The target is protein-N(Pi)-phosphohistidine--sugar phosphotransferase from Sporomusaceae.

Target sequence: MSIELVRIDDRLIHGQVVMAWSKAVSIKRIVVIDDKVAKDLIRKMLLETVAPPGVKVSVLNTLDGIEYLKSNANDNEKLLLLFTNPATIVTLVENGVAITKVNIGGMSFMQGKTQLTKAVSLDEDDKNAFKALHKCGIILQIQVLPNDSPVDIMTKI

Starting binder: PSIEELKKELRDIMREYYAGGDPKEILPKAKRLQKMVAELEDEEVKEQMNEALDELIEFLEELMQ

Co-folded model of the target and the binder:
């Protein structure tokens, strides 16, 4: 496989954004890795229904996602990895999944979070996860759309 | 309406949204579906469908601003 993009966007049915990124990075499969989403039959159905033309969707829990990525390391398929949070990415990296850059597209505000940008709100667990990823040498950029200027999240936490 | 009929309507609304359908025509369909979902007895399905519909309604309302 070729991991073309690793993106955090907790609003998974944000279709026009997903479609723009799928074209910009020329991917053939979106792999959603999230334990809660993997159990949500309605959400899985919707993700499969709204996939961009010519793009397949897989929805996996964390353990299955790790196994999938390690078993298919030599596949030539171009992937977009989609997450709802940075902690799941930390788990993937700790289990030997090679990730060099993370795009942060959306992390919704909720009580207990601090808003960093219009699109990104974080709590302490999120900040700690990003710091762990940064310590591994991973580039962390806020960028909602492909034409937006990326912003290094480490300048804001 | 059955859970399967409500799921089919949700899929149809989502396809219309992704195909670039008019938000002014989609929004009432989404809100009507949300009212029907509120009457479901299966709390897990109700919560899952409401989560998706809340997100869709928010996107549609943003497009109409």
């Amino acid at each position: 496989m070729s991991i073309e993009l690793v993106r955090i966007d907790d609003r998974l049915i944000h279709g026009q954004v997903v479609m723009a990124w799928s074209k910009a990075v020329s991917i053939k499969r979106i792999v959603v890795i999230d334990d809660k989403v993997a159990k949500d039959l309605i959400r899985k159905m919707l993700l499969e229904t709204v996939a961009p033309p010519g793009v397949k969707v897989s929805v996996l829990n964390t353990l299955d996602g790790i196994e999938y990525l390690k078993s298919n390391a030599n596949d030539n398929e171009k992937l977009l990895l989609l997450f709802t949070n940075p902690a799941t990415i930390v788990t993937l990296v700790e289990n030997g999944v090679a990730i060099t850059k993370v795009n942060i597209g959306g992390m919704s505000f909720m009580q207990g979070k601090t808003q960093l940008t219009k699109a990104v709100s974080l709590d302490e667990d999120d900040k700690n996860a990003f710091k762990a990823l940064h310590k591994c040498g991973i580039i962390l950029q806020i960028q909602v759309l492909p034409n937006d200027s990326p912003v290094d999240i480490m300048t804001k936490i | 309406p059955s859970i399967e009929e409500l799921k089919k309507e949700l899929r149809d609304i989502m396809r219309e949204y992704y195909a670039g359908g008019d938000p002014k025509e989609i929004l009432p369909k989404a809100k009507r579906l949300q009212k029907m979902v509120a009457e479901l007895e299966d709390e897990e399905v109700k919560e899952q469908m409401n989560e998706a519909l809340d997100e869709l309604i928010e996107f549609l309302e943003e497009l109409m601003q």

Nothing here is measured experimentally; all structures and binding effects are computational predictions.

Up, down or flat: how does editing the binder's leucine 10 to lysine affect binding?

Prediction: Down, sharply. Leu10, in the first helix, rests against target Leu46, and with lysine the binder has no reliable pose. A charged group is probably costly against this hydrophobic surface.

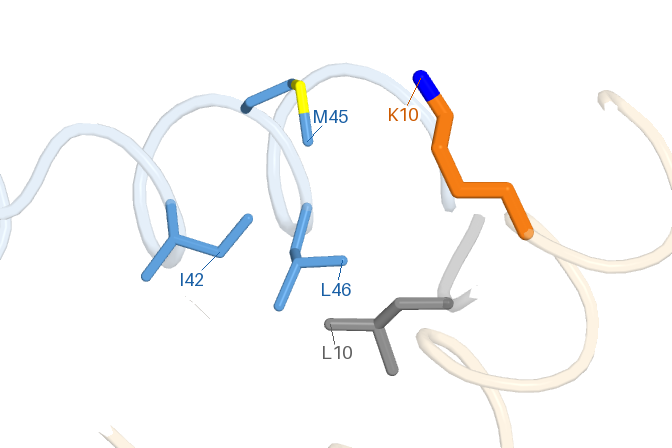
Leucine 10 to lysine near target Ile42, Met45 and Leu46, with the old side chain gray, the new one orange and target residues blue. Throughout, dashed lines are the polar contacts of just the one model drawn; some don't hold up in repeat predictions, and the text doesn't count them.

After glutamate 51 to asparagine, does the binder hold the target more or less avidly?

Prediction: Apparently neither, so the starting design remains the current lead. Glu51, in the third helix, forms a salt bridge with target Lys36 but sits near the like-charged Asp40. Asn51 only grazes target Arg43, and binder Lys7 loses touch with target Met45. The lost attraction and the relieved repulsion may cancel.

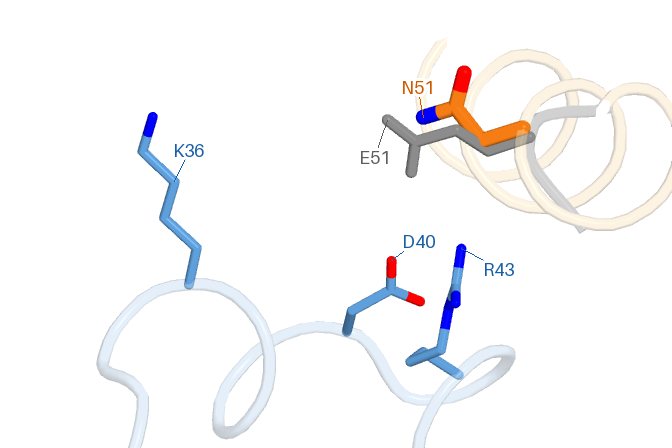
Glutamate 51 to asparagine, with target Lys36, Asp40 and Arg43.

Is the tyrosine 18 to leucine candidate worse at binding than the current lead?

Prediction: Yes, far worse. From the first helix, Tyr18 lies against target Ile13, Gly15 and Val50 and hydrogen-bonds to the backbone at Ile13 and Gly15. No dependable pose emerges with leucine, whose shorter, branched side chain may fit this site poorly.

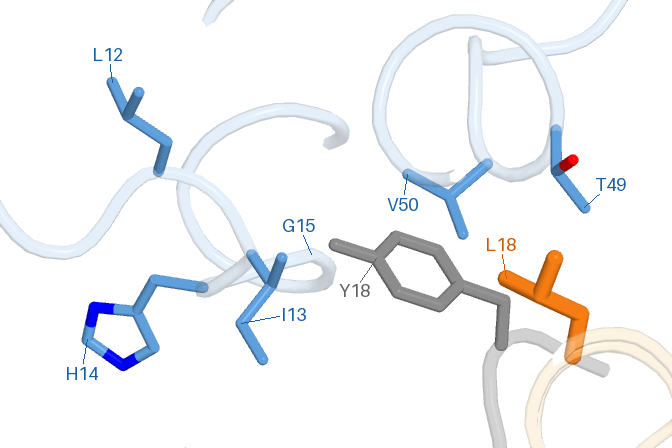
Tyrosine 18 to leucine, overlaid on the earlier pose, with target Ile13, Gly15 and Val50.

Do tyrosine 18 to tryptophan, glutamate 58 to asparagine and phenylalanine 59 to histidine together make a better binder?

Prediction: No, a much worse one, with no clear placement on the target. Besides replacing Tyr18, the edits remove Glu58's salt bridge to target Arg11 and put a more polar ring where Phe59 covers target Arg11, Ile13 and His14. No single edit can be blamed.

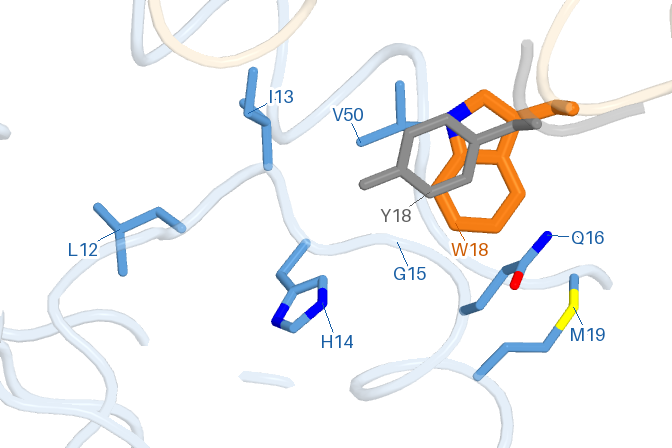
Tyrosine 18 to tryptophan, overlaid on the earlier pose, with target Ile13, Gly15, Met19 and Val50.

Should I prioritize leucine 56 to alanine when choosing binders to make?

Prediction: No, binding falls steeply, and the pose becomes uncertain. Leu56 only brushes target Ile13, too little to explain the loss. Its bulk may help hold the binder's helices in position.

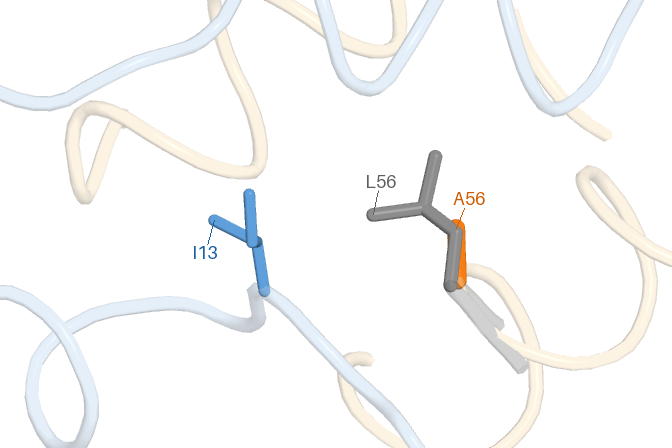
Leucine 56 to alanine, with target Ile13.

Does phenylalanine 59 to tyrosine send binding up, send it down or leave it flat?

Prediction: Flat, so the edit is not kept. Tyr59, in the third helix, still lies against target Arg11 and His14 and now hydrogen-bonds to both, but gives up the contact with Ile13. The polar gain may merely offset the hydrophobic loss.

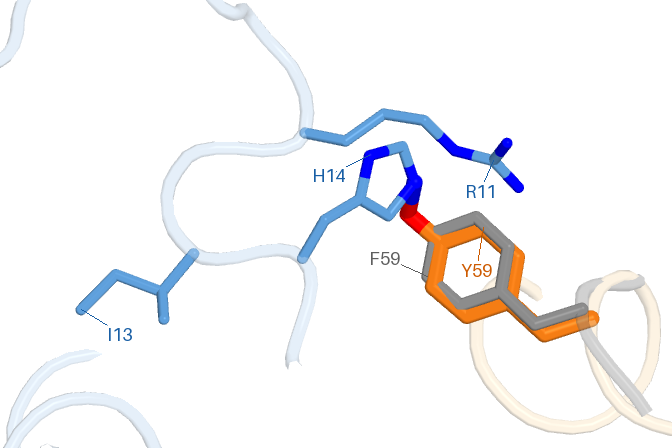
Phenylalanine 59 to tyrosine, with target Arg11, Ile13 and His14.

With tyrosine 18 to glutamate, glutamine 48 to valine and leucine 56 to tyrosine, is binding more or less avid?

Prediction: Less avid, it seems, and no trustworthy pose results. The candidate brings a charge to the site by target Val50, shortens the side chain touching target Asp40 and Ile42, and adds bulk near target Ile13. Any of these could be responsible.

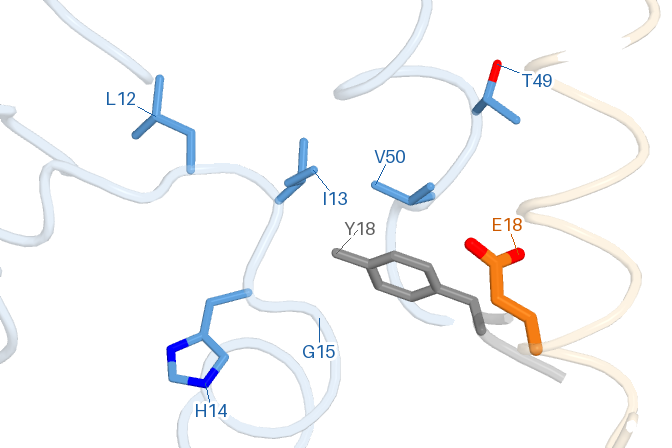
Tyrosine 18 to glutamate, overlaid on the earlier pose, with target Ile13, Gly15 and Val50.

Does the lysine 7 to tryptophan candidate bind worse than the current lead?

Prediction: Yes, by a wide margin. Lys7, in the first helix, leans on target Ile42 and Met45, presumably through its flexible carbon chain. Tryptophan leaves the binding arrangement unresolved, perhaps because its rigid rings cannot fit there, however hydrophobic the neighbours.

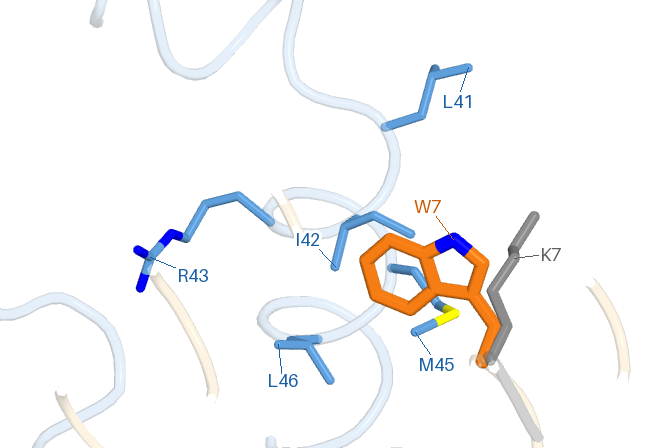
Lysine 7 to tryptophan, overlaid on the earlier pose, with target Ile42 and Met45.

Does glutamine 48 to tyrosine make this a better binder?

Prediction: No, a far worse one. Gln48, in the third helix, nestles against target Asp40 and Ile42, whereas the tyrosine candidate finds no convincing pose. The space may suit a slim polar side chain better than a ring.

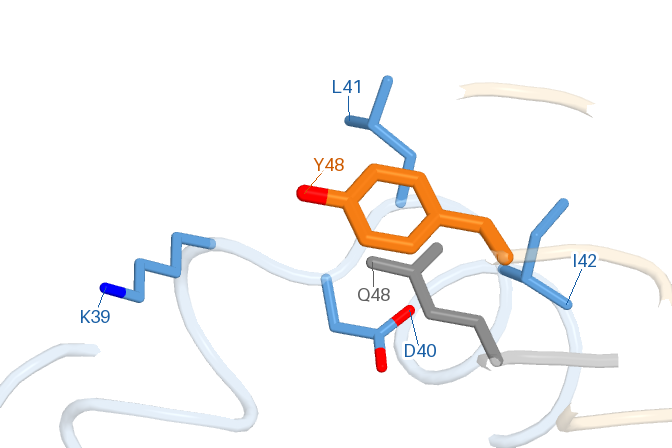
Glutamine 48 to tyrosine, with target Lys39, Asp40, Leu41 and Ile42.

Is the combination of glutamine 48 to histidine, glutamate 51 to glutamine and glutamate 58 to tryptophan worth prioritizing?

Prediction: No, binding falls, and the binder's placement is in doubt. A ring again replaces Gln48, and the acids that pair with target Lys36 and Arg11 are gone. Since asparagine is tolerated at 51, the other edits look more suspect, though neither is tested alone.

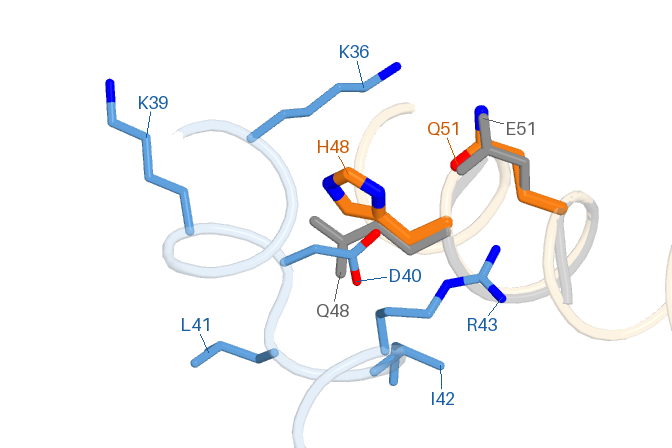
Glutamine 48 to histidine and glutamate 51 to glutamine, overlaid on the earlier pose, with target Lys36, Asp40, Ile42 and Arg43.

Up, down or flat: what does methionine 49 to phenylalanine do to binding?

Prediction: Up, and this candidate becomes the current lead. Both residues reach from the third helix to target Ile42, but the flat ring may cover it more snugly. The first helix's contacts shift too. Tyr18 gains target Thr49 and loses its hydrogen bond to Gly15, while binder Met14 and Arg15 let go of target Val50 and Thr49, respectively.

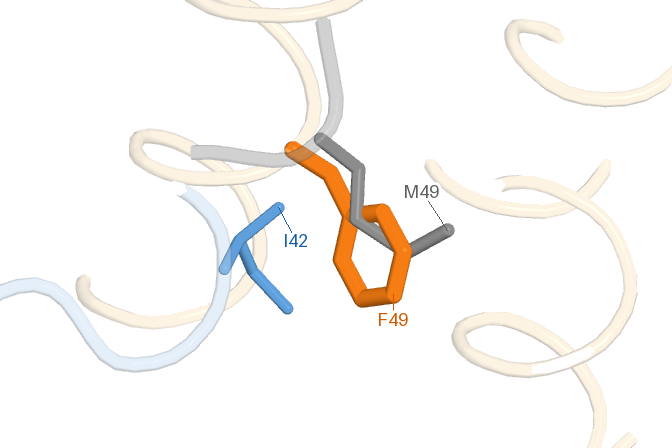
Methionine 49 to phenylalanine, with target Ile42.

After tyrosine 18 to methionine, glutamate 39 to glycine and glutamate 58 to aspartate, does the binder bind more or less avidly?

Prediction: More avidly, it seems, and all three edits enter the current lead. Met18 keeps contact with target Gly15 and Val50 but drops Thr49 and the hydrogen bond to Ile13. Binder Met14 now reaches target Thr49 and Val50. Position 39, in the second helix, and position 58 have no lasting target contact just before or after these edits. Flexible methionine may let the first helix settle better, but the credit cannot be divided.

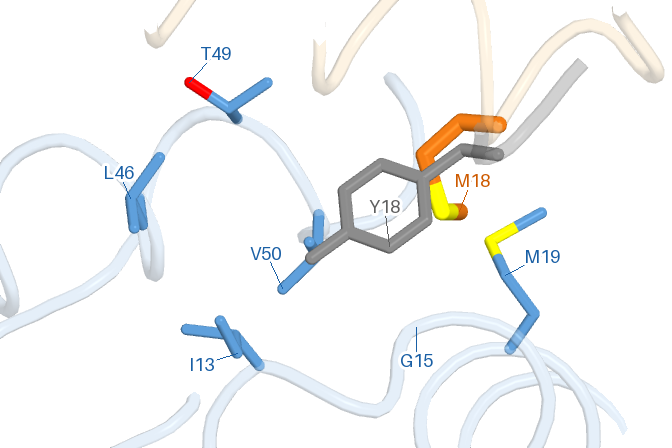
Tyrosine 18 to methionine, with target Ile13, Gly15, Thr49 and Val50.

Is the phenylalanine 59 to methionine candidate a worse binder than the current lead?

Prediction: No, it is better, and it takes over as the current lead. Met59 stays against target Ile13 and His14 and gives up Arg11. The contacts alone do not explain the gain, though a pliable hydrophobic chain may follow this target loop more closely than a ring.

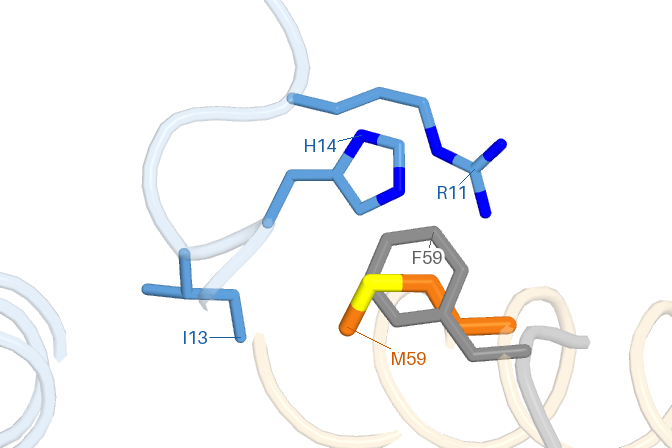
Phenylalanine 59 to methionine, with target Arg11, Ile13 and His14.

Does methionine 14 to arginine improve the binder?

Prediction: No, it makes it much worse. Met14, in the first helix, sits among target Ile13, Leu46, Thr49 and Val50. Arginine hydrogen-bonds to the Ile13 backbone but packs against only Leu46 and Val50. Binder Leu10 also loses target Met45, and binder Glu55 loses its contact with target Arg11 and its hydrogen bond to Leu12. The new bond probably cannot pay for a charge in this largely hydrophobic patch.

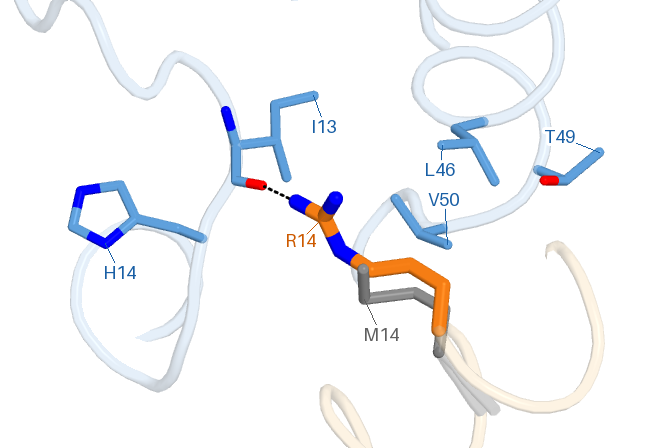
Methionine 14 to arginine, with target Ile13, Leu46, Thr49 and Val50.

Should I put leucine 10 to phenylalanine high on my list?

Prediction: No, binding drops a long way. Phe10 touches target Ile42 in place of Met45 and Leu46, and binder Met14 comes away from target Ile13 and Val50. The larger ring may push the first helix out of position, suggesting that shape matters here as well as hydrophobicity.

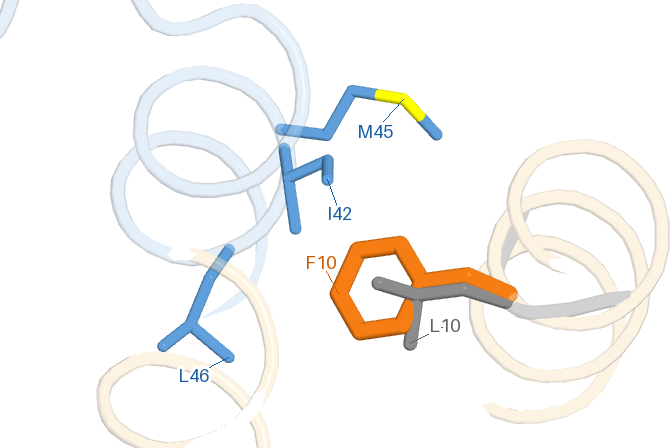
Leucine 10 to phenylalanine, with the old binder overlaid on the new pose beside target Ile42, Met45 and Leu46.

Is binding up, down or flat with phenylalanine 49 to tryptophan?

Prediction: Down, heavily. Phe49 rests on target Ile42, but tryptophan yields no credible pose. A single ring probably fills the available space, and a double ring overfills it.

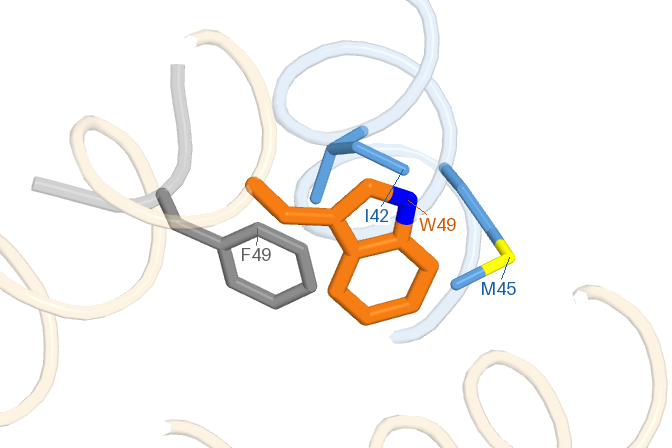
Phenylalanine 49 to tryptophan, with target Ile42 and Met45.

After glutamine 48 to glutamate, is the target bound more or less avidly?

Prediction: Less avidly, it seems. In the current lead, Gln48 hydrogen-bonds to the backbone of target Lys39 and Leu41. Glutamate keeps the Leu41 bond and the contacts with Asp40 and Ile42, but loses the Lys39 bond and brings a negative charge close to Asp40. Repulsion and the loss of a hydrogen-bond donor probably both contribute.

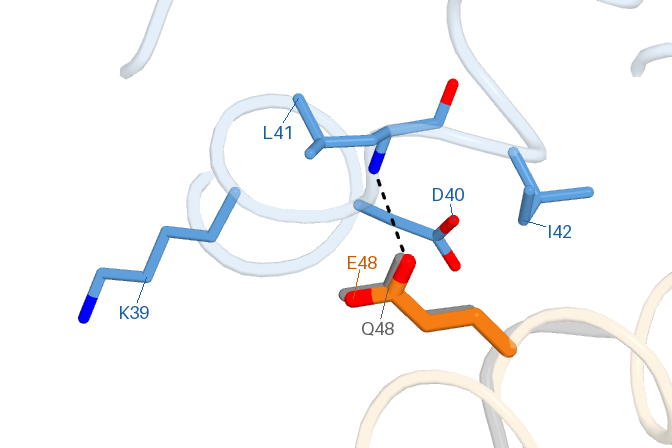
Glutamine 48 to glutamate, with target Lys39, Asp40, Leu41 and Ile42.

Which design comes out best overall?

Prediction: The one carrying tyrosine 18 to methionine, glutamate 39 to glycine, methionine 49 to phenylalanine, glutamate 58 to aspartate and phenylalanine 59 to methionine. It is expected to bind far better than the starting design, and its interface is modelled with confidence.

Final binder: PSIEELKKELRDIMREYMAGGDPKEILPKAKRLQKMVAGLEDEEVKEQFNEALDELIDMLEELMQ

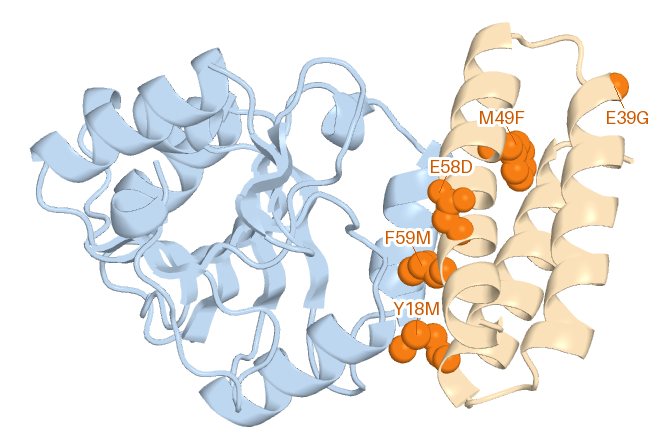
The final complex, with the target pale blue, the binder pale orange and side chains that differ from the start as orange spheres.

What does this target want from a binder?

The predictions favor closely fitting, mostly hydrophobic side chains over target Ile13, Ile42, Met45, Leu46, Thr49 and Val50. In the binder's first helix, that means the slender Lys7, Leu10 and Met14, with Arg11 alongside and Met18 supported only as part of a combination. In the third helix, they favor Phe49 on target Ile42, Met59 on target Ile13 and His14, and keeping Leu56.

Among polar residues, they favor neutral Gln48 for bonding to the target backbone beside Asp40. The best model also pairs binder Glu55 with target Arg43 and the Leu12 and Ile13 backbone, and binder Glu62 with target Arg11, though neither position is tested. Glu51's salt bridge appears dispensable.

The predictions disfavor positive charge at 10 or 14, negative charge at 48, leucine at 18, alanine at 56, and oversized side chains such as tryptophan at 7 or 49, phenylalanine at 10 and tyrosine at 48. Extra hydrogen bonds that come at the expense of hydrophobic contact bring no predicted gain.